# Side-chain requirements of a minibinder against a glucose-family PTS IIA component

A binder for the glucose-subfamily IIA component of the phosphotransferase system (PTS) from Erysipelotrichaceae faces a chemically mixed site. Phenylalanine, valine and methionine side chains lie close to histidines and acidic residues, so covering the nonpolar surface also means accommodating polar groups that would otherwise face water.

Target sequence: MKLMFKNLFKPKPVDFAAPFKGRIMTLDEVPDPVFSSKSMGDGFALEMLEGKVLSPVSGKIVAVFPTGHAIGIKADDRNEYLIHLGLDTVNFKGEGFAVHVVLDQRVNPGDPLVDVDLEFFKKHKVSMVCPILVVNANSRKIRLLKEGVVQSQEKDFLAITA

Starting minibinder, 82 residues: MKPKLYMAEMTKEEAVELLKEAEKKIKEQVPIVYNLFKSHREPAGFEELADILLENYKKSSLVKTFFYFLENELGYEVILEN

Folding the sequences together gives this model.
Amino acid sequence: MKLMFKNLFKPKPVDFAAPFKGRIMTLDEVPDPVFSSKSMGDGFALEMLEGKVLSPVSGKIVAVFPTGHAIGIKADDRNEYLIHLGLDTVNFKGEGFAVHVVLDQRVNPGDPLVDVDLEFFKKHKVSMVCPILVVNANSRKIRLLKEGVVQSQEKDFLAITA
Amino acid sequence: MKPKLYMAEMTKEEAVELLKEAEKKIKEQVPIVYNLFKSHREPAGFEELADILLENYKKSSLVKTFFYFLENELGYEVILEN
Repeated sequence: MKLMFKNLFKPKPVDFAAPFKGRIMTLDEVPDPVFSSKSMGDGFALEMLEGKVLSPVSGKIVAVFPTGHAIGIKADDRNEYLIHLGLDTVNFKGEGFAVHVVLDQRVNPGDPLVDVDLEFFKKHKVSMVCPILVVNANSRKIRLLKEGVVQSQEKDFLAITA
Repeated sequence: MKPKLYMAEMTKEEAVELLKEAEKKIKEQVPIVYNLFKSHREPAGFEELADILLENYKKSSLVKTFFYFLENELGYEVILEN
């Protein structure tokens, strides 16, 4: 009974493949008041378990921060994503990141974006909780369809409802 | 000589003026960050953004990313403690 009703109301997943193996978190679980309050938009987070960051979508790179800690992608479905790699990782001024993309580059799911030296950040006791914001949600809501760990490129765990 | 931003002493009015100046450069140079600015405003949203900035500048990784932009793209020196 409960499972049947849950399936009847389940929103359609957005075309989004996990950019890396990570543990799903809601934004309110992120230990950063601007992310957790949703002050800069709706989204979710992945706690990084593997440091190879791959494109989650087909689209265009619209921002590459010089340090490599944040990448912006405009998907072909018109959703705009900001992927913020870790918390306070900008303080390392690019160390720990190897960026593989440039502004205006076309990407498809699985294309390399950034290699993250996860051992470097663990050694420095830096949180690798990675907020992922939908910066143009326009009152749409982010909905997580799964809990726990997603594998790299795993699909059907995220929905964006009208 | 870099202009200095003393975050601990910055008034809301000064933060609003900083954000207006930064918005023009951000809109031209980093459009996705500009969309973050717009997600919280229609024409008069700078007061809300100023509150977010002044309340969170010591604790938020996103605000620290904005400071990196101010320092490396706009030439400011950002000072968190006096």

All structures and changes in binding described here come from computational assessment of predicted interfaces, not from measurement. Each mutant is made from the running best, initially the starting design, and compared with it.

## Helices 1 to 3 and the surface around target Met40

L36D places a carboxylate in binder helix 2, where leucine rests against target Met40 and Val135. The substitution is a predicted loss for binding and is not retained. No reliable pose emerges, plausibly because a charge is costly to bury against these nonpolar groups.

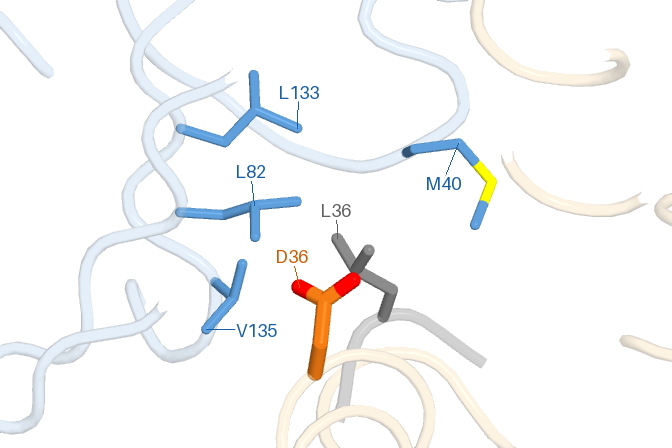
L36D laid onto the earlier design's pose near target Met40, Leu82 and Val135, with the old side chain gray, the new one orange and target residues blue. Each close-up shows one of several predicted models, with close polar atoms joined by dashes; the text counts only contacts that most of the models share.

H40N alters a helix 2 histidine that touches target Ser39 and hydrogen-bonds to its backbone. The prediction is that binding is about the same, and the running best stands. Asparagine makes no persistent contact, suggesting that the histidine's interactions contribute little.

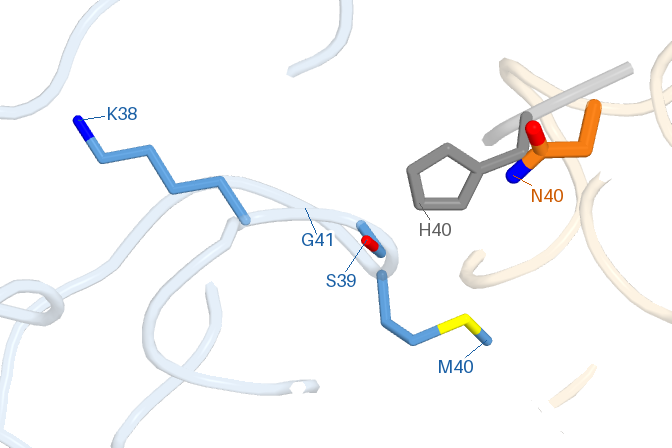
H40N beside target Ser39 and Met40.

In helix 3, I52V trims a side chain lying against target Val34 and Ser39. It is computed to be neutral for binding and is not adopted. Valine reaches both partners, so the extra carbon appears dispensable.

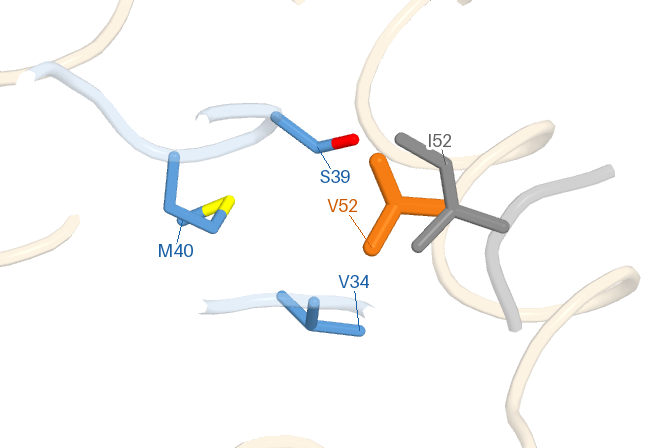
I52V beside target Val34, Ser39 and Met40.

Q29E adds a charge in helix 1, where glutamine has no stable contact with the target. The mutant is binding-neutral in the model, and glutamine stays. Glutamate is likewise out of contact, which probably explains the indifference.

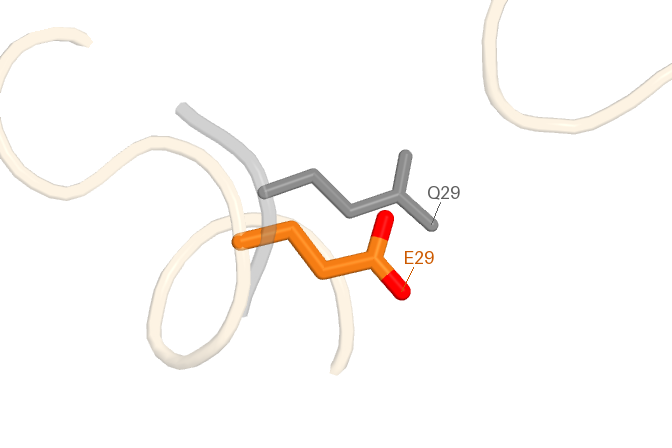
Q29E, with no target residue near enough to draw.

## Helix 4 and the loop leading into it

T65S removes a methyl group from binder Thr65, which contacts target Phe65 and His69 and hydrogen-bonds to His69 and His84. It does essentially nothing to predicted binding, so threonine remains. Serine keeps both hydrogen bonds but leaves target Phe65, implying that the methyl contact matters little.

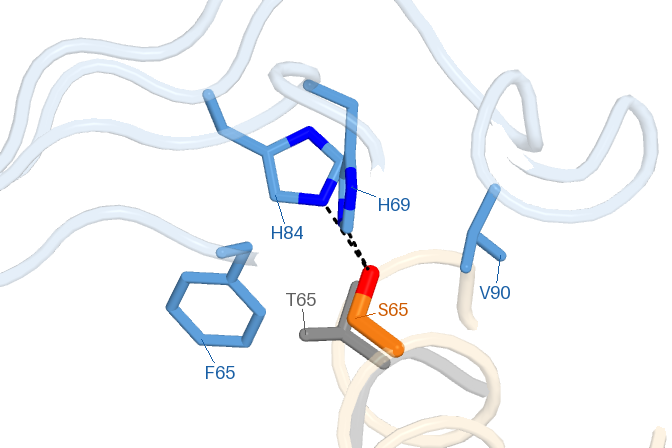
T65S among target Phe65, His69 and His84.

F69I replaces a helix 4 phenylalanine that lacks a consistent target partner. The substitution is predicted to be favorable for binding and enters the running best. Isoleucine meets target Pro66, perhaps because its branched shape fits where the ring does not. Elsewhere, binder Ile32 exchanges target Gly72 and Val135 for Leu103, and binder Leu36 also leaves Val135, so the benefit may not be purely local.

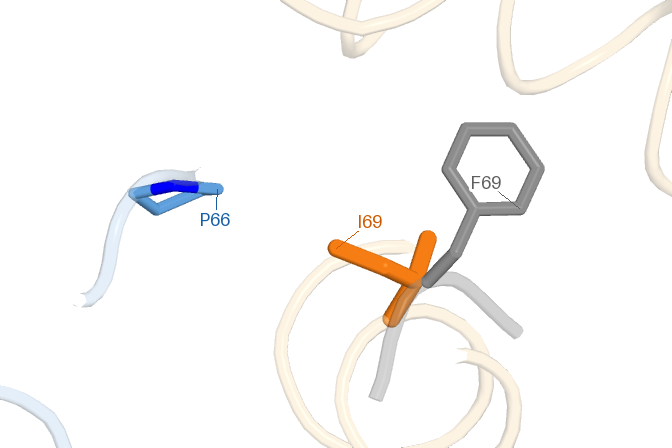
F69I beside target Pro66.

In the loop before helix 4, K59L replaces a lysine that only grazes target Asp32 and Pro33. It is a modelled loss for binding and is set aside. Leucine lies against Pro33, while binder His40 loses its packing and hydrogen bond with target Met40. Removing a positive charge near Asp32 may also contribute.

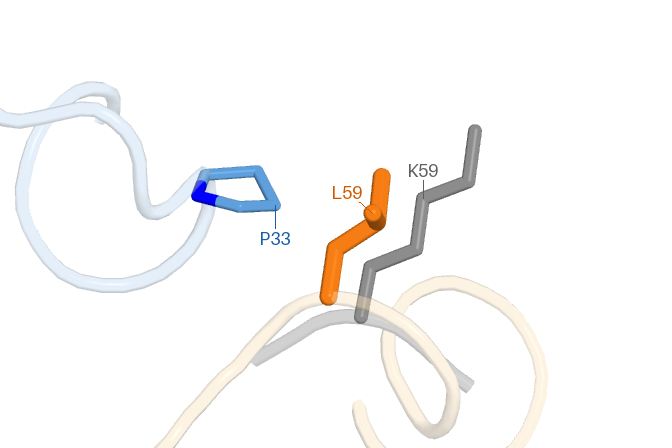
K59L beside target Pro33.

S60D changes the next loop residue, a serine that hydrogen-bonds to target Asp32 and touches Val34. The predicted call is sharply reduced binding, and serine is kept. The mutant cannot be placed with confidence; a likely cause is the replacement of a hydrogen-bond donor by a carboxylate that repels Asp32.

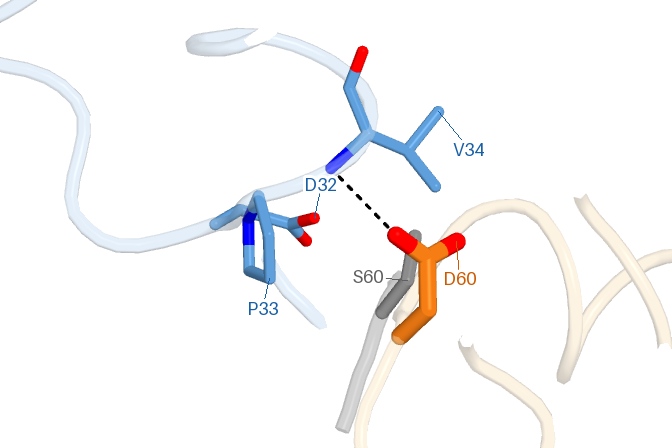
S60D near target Asp32, Pro33 and Val34.

S61R acts at the start of helix 4, where serine nestles against target Leu87 and Asp88, hydrogen-bonds to the Asp88 backbone and bonds through its own backbone to target Asp32. The substitution is computed to be strongly unfavorable for binding and is discarded. No dependable pose results, suggesting that arginine is too large despite the nearby acids.

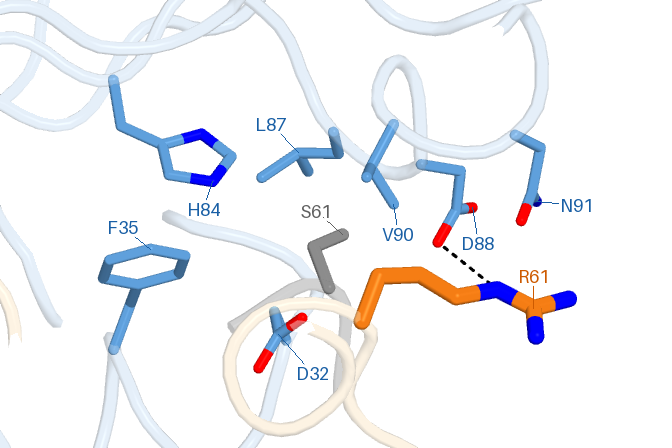
S61R near target Asp32, Leu87 and Asp88.

T65Y introduces an aromatic ring where threonine, in the running best, touches target Phe65 and His69 and hydrogen-bonds to the latter. It is an expected loss for binding and goes no further. The pose is uncertain, but crowding would fit the earlier tolerance of serine.

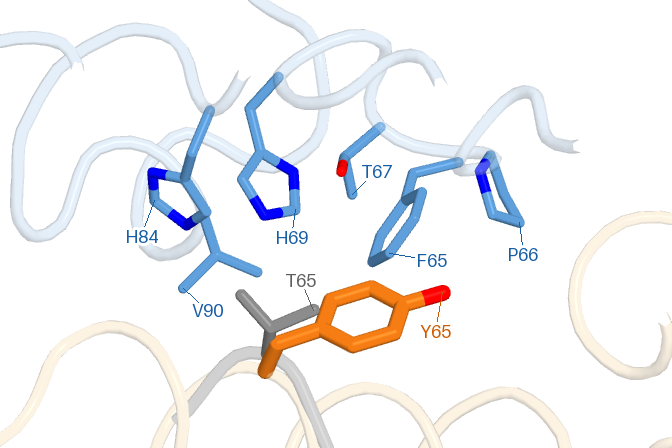
T65Y near target Phe65, His69 and His84.

## Contacts along helices 2 and 4

S39Y enlarges the binder's Ser39, which hydrogen-bonds from helix 2 to target Glu80. The model reports essentially unchanged binding, leaving the running best in place. Tyrosine retains a bond to Glu80 and lies across target Val62, Glu80 and Val135. Binder His40 loses its hydrogen bond to the target Met40 backbone, which may offset the added packing.

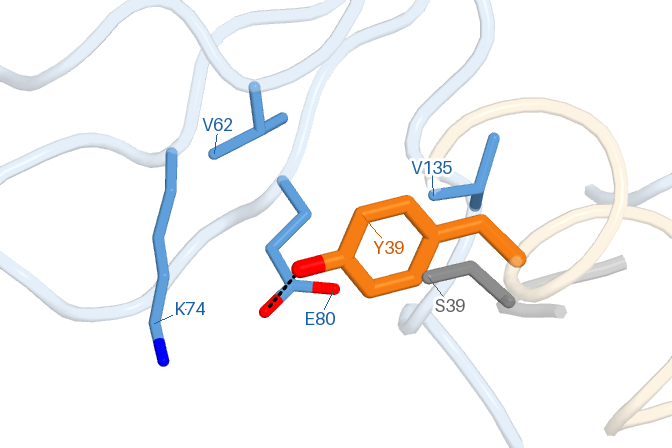
S39Y beside target Val62, Glu80 and Val135.

T65D puts a carboxylate in place of the threonine that contacts target Phe65 and hydrogen-bonds to His69. It is predicted to be strongly favorable for binding and joins F69I in the running best. Aspartate keeps those contacts and also bonds to target His84; binder Tyr68 gains target Phe65, while binder His40 loses its bond to Met40.

Serine also reaches both histidines, without benefit, so charge is the likelier explanation. A compact carboxylate can accept stronger hydrogen bonds than a hydroxyl, particularly from a protonated histidine, while avoiding the bulk of tyrosine.

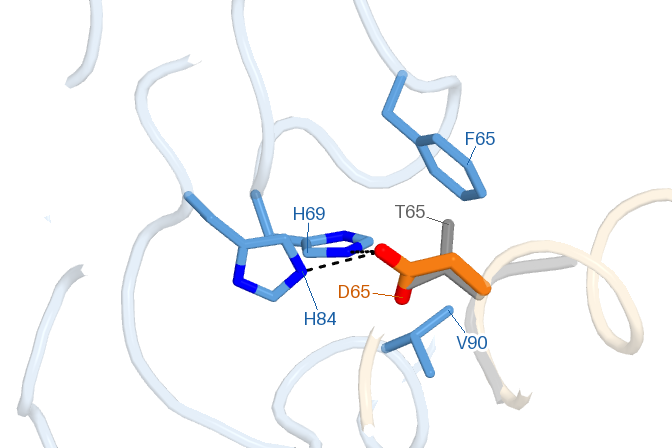
T65D among target Phe65, His69 and His84.

Y68M replaces the helix 4 tyrosine that spans target Phe65, Thr67, Val90 and Lys93. It is a computed loss for binding, and tyrosine stays. Methionine reaches only target Pro66 and Val90, suggesting that a broad ring covers this surface better. Binder Leu36 and His40 gain contacts, apparently without compensating, and binder Ile52 leaves target Met40.

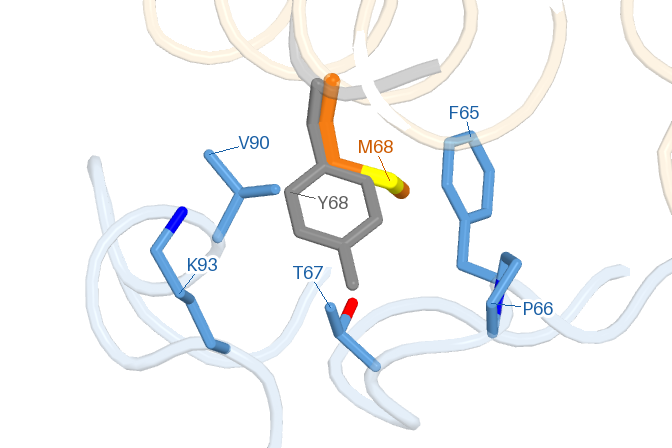
Y68M near target Phe65, Pro66, Thr67, Val90 and Lys93.

S61K lengthens the serine that touches target Leu87 and links Asp32 with the Asp88 backbone. The prediction is a large reduction in binding, so the substitution is dropped. Lysine preserves the backbone bond to Asp32 and touches Leu87 and Asp88, but the bond to Asp88 disappears, as does the contact of binder Ile52 with target Met40. Together with S61R, this suggests that a small hydroxyl matters more here than complementary charge.

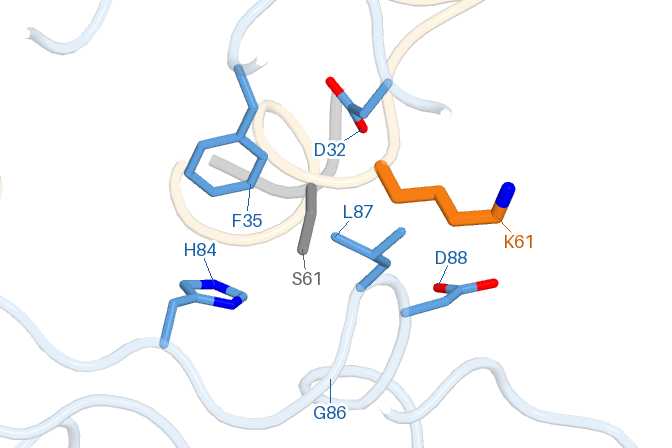
S61K near target Asp32, Leu87 and Asp88.

## Helix 2 and its preceding loop

I32A shortens a binder loop residue that touches target Pro66 and forms a backbone-to-backbone hydrogen bond with Val64. It is neutral for modelled binding and is not carried forward. Alanine loses Pro66 but keeps the bond, which may be what matters. Other contacts shift, with binder Leu36 moving from target Leu82 to Ala63, binder Phe37 meeting target Phe65, and binder His40 and Ile52 leaving target Met40.

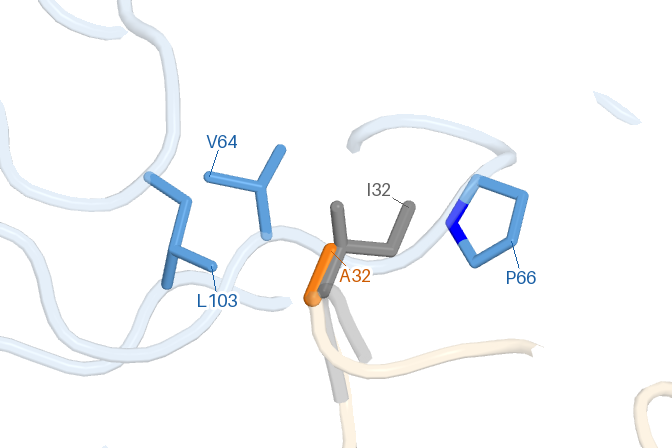
I32A beside target Val64, Pro66 and Leu103.

P43I replaces a helix 2 proline that has no lasting contact with the target. It is a predicted gain for binding and becomes part of the running best. Isoleucine settles against target Met40 and Val135, although binder Ile52 leaves Met40. The new nonpolar burial probably accounts for the gain, and removing proline may also steady the helix.

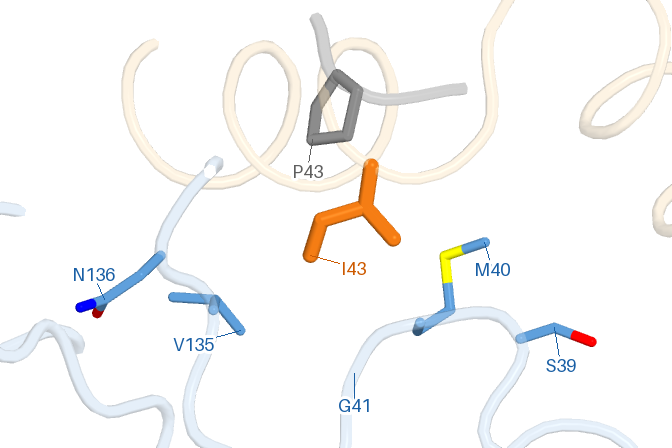
P43I near target Met40, Val135 and Asn136.

I32L moves the branch point of the loop isoleucine, which now touches target Pro66 and Leu103 and pairs with the Val64 backbone. The predicted call is no appreciable change in binding, and isoleucine remains. Leucine keeps the backbone bond and leans on Val64 instead, while binder Ser61 gains hydrogen bonds to target Asp32 and Asp88. As with alanine, side-chain shape seems secondary.

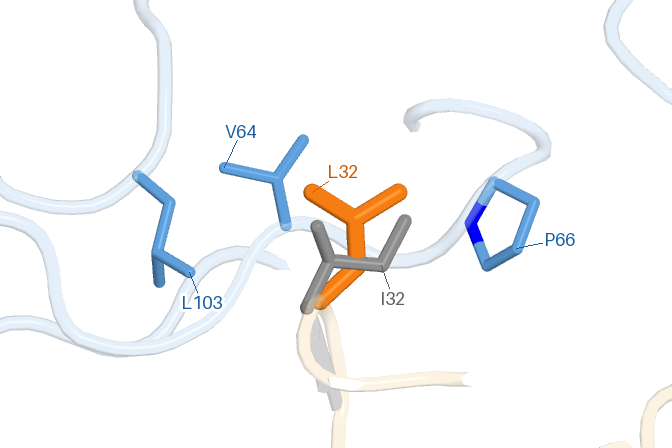
I32L beside target Val64, Pro66 and Leu103.

## The interface as a whole

The best design overall is P43I/T65D/F69I, which has a confidently modelled interface and is predicted to bind far better than the start.

Its sequence: MKPKLYMAEMTKEEAVELLKEAEKKIKEQVPIVYNLFKSHREIAGFEELADILLENYKKSSLVKDFFYILENELGYEVILEN

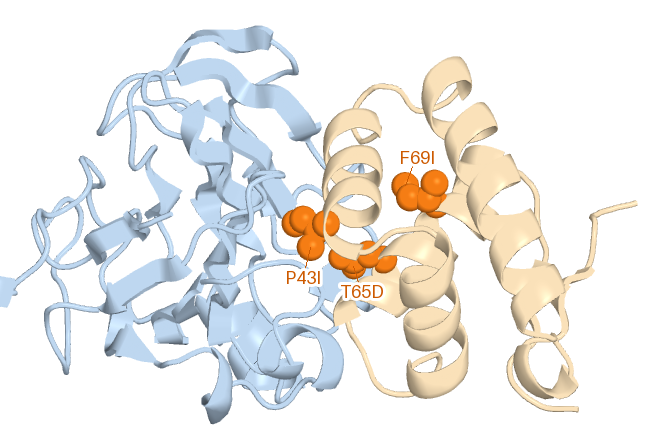
The whole final complex, with the target pale blue, the binder pale orange and the side chains of P43I/T65D/F69I as orange spheres.

The predictions favor a compact carboxylate at binder position 65, facing target His69 and His84, and serines at binder positions 60 and 61 to hydrogen-bond with the target's acidic loops. Around this polar center they favor nonpolar cover from binder Leu36 and Ile43 over the surface formed by target Met40, Leu82 and Val135, and from binder Tyr68 and Ile69 around target Phe65 and Pro66. Lysine is preferred to leucine at binder position 59, whereas positions 29, 32, 39, 40 and 52 tolerate the substitutions examined.

On the binder, the predictions argue against aspartate at positions 36 and 60, long basic side chains at 61, a bulky ring at 65 and exchanging the ring at 68 for methionine.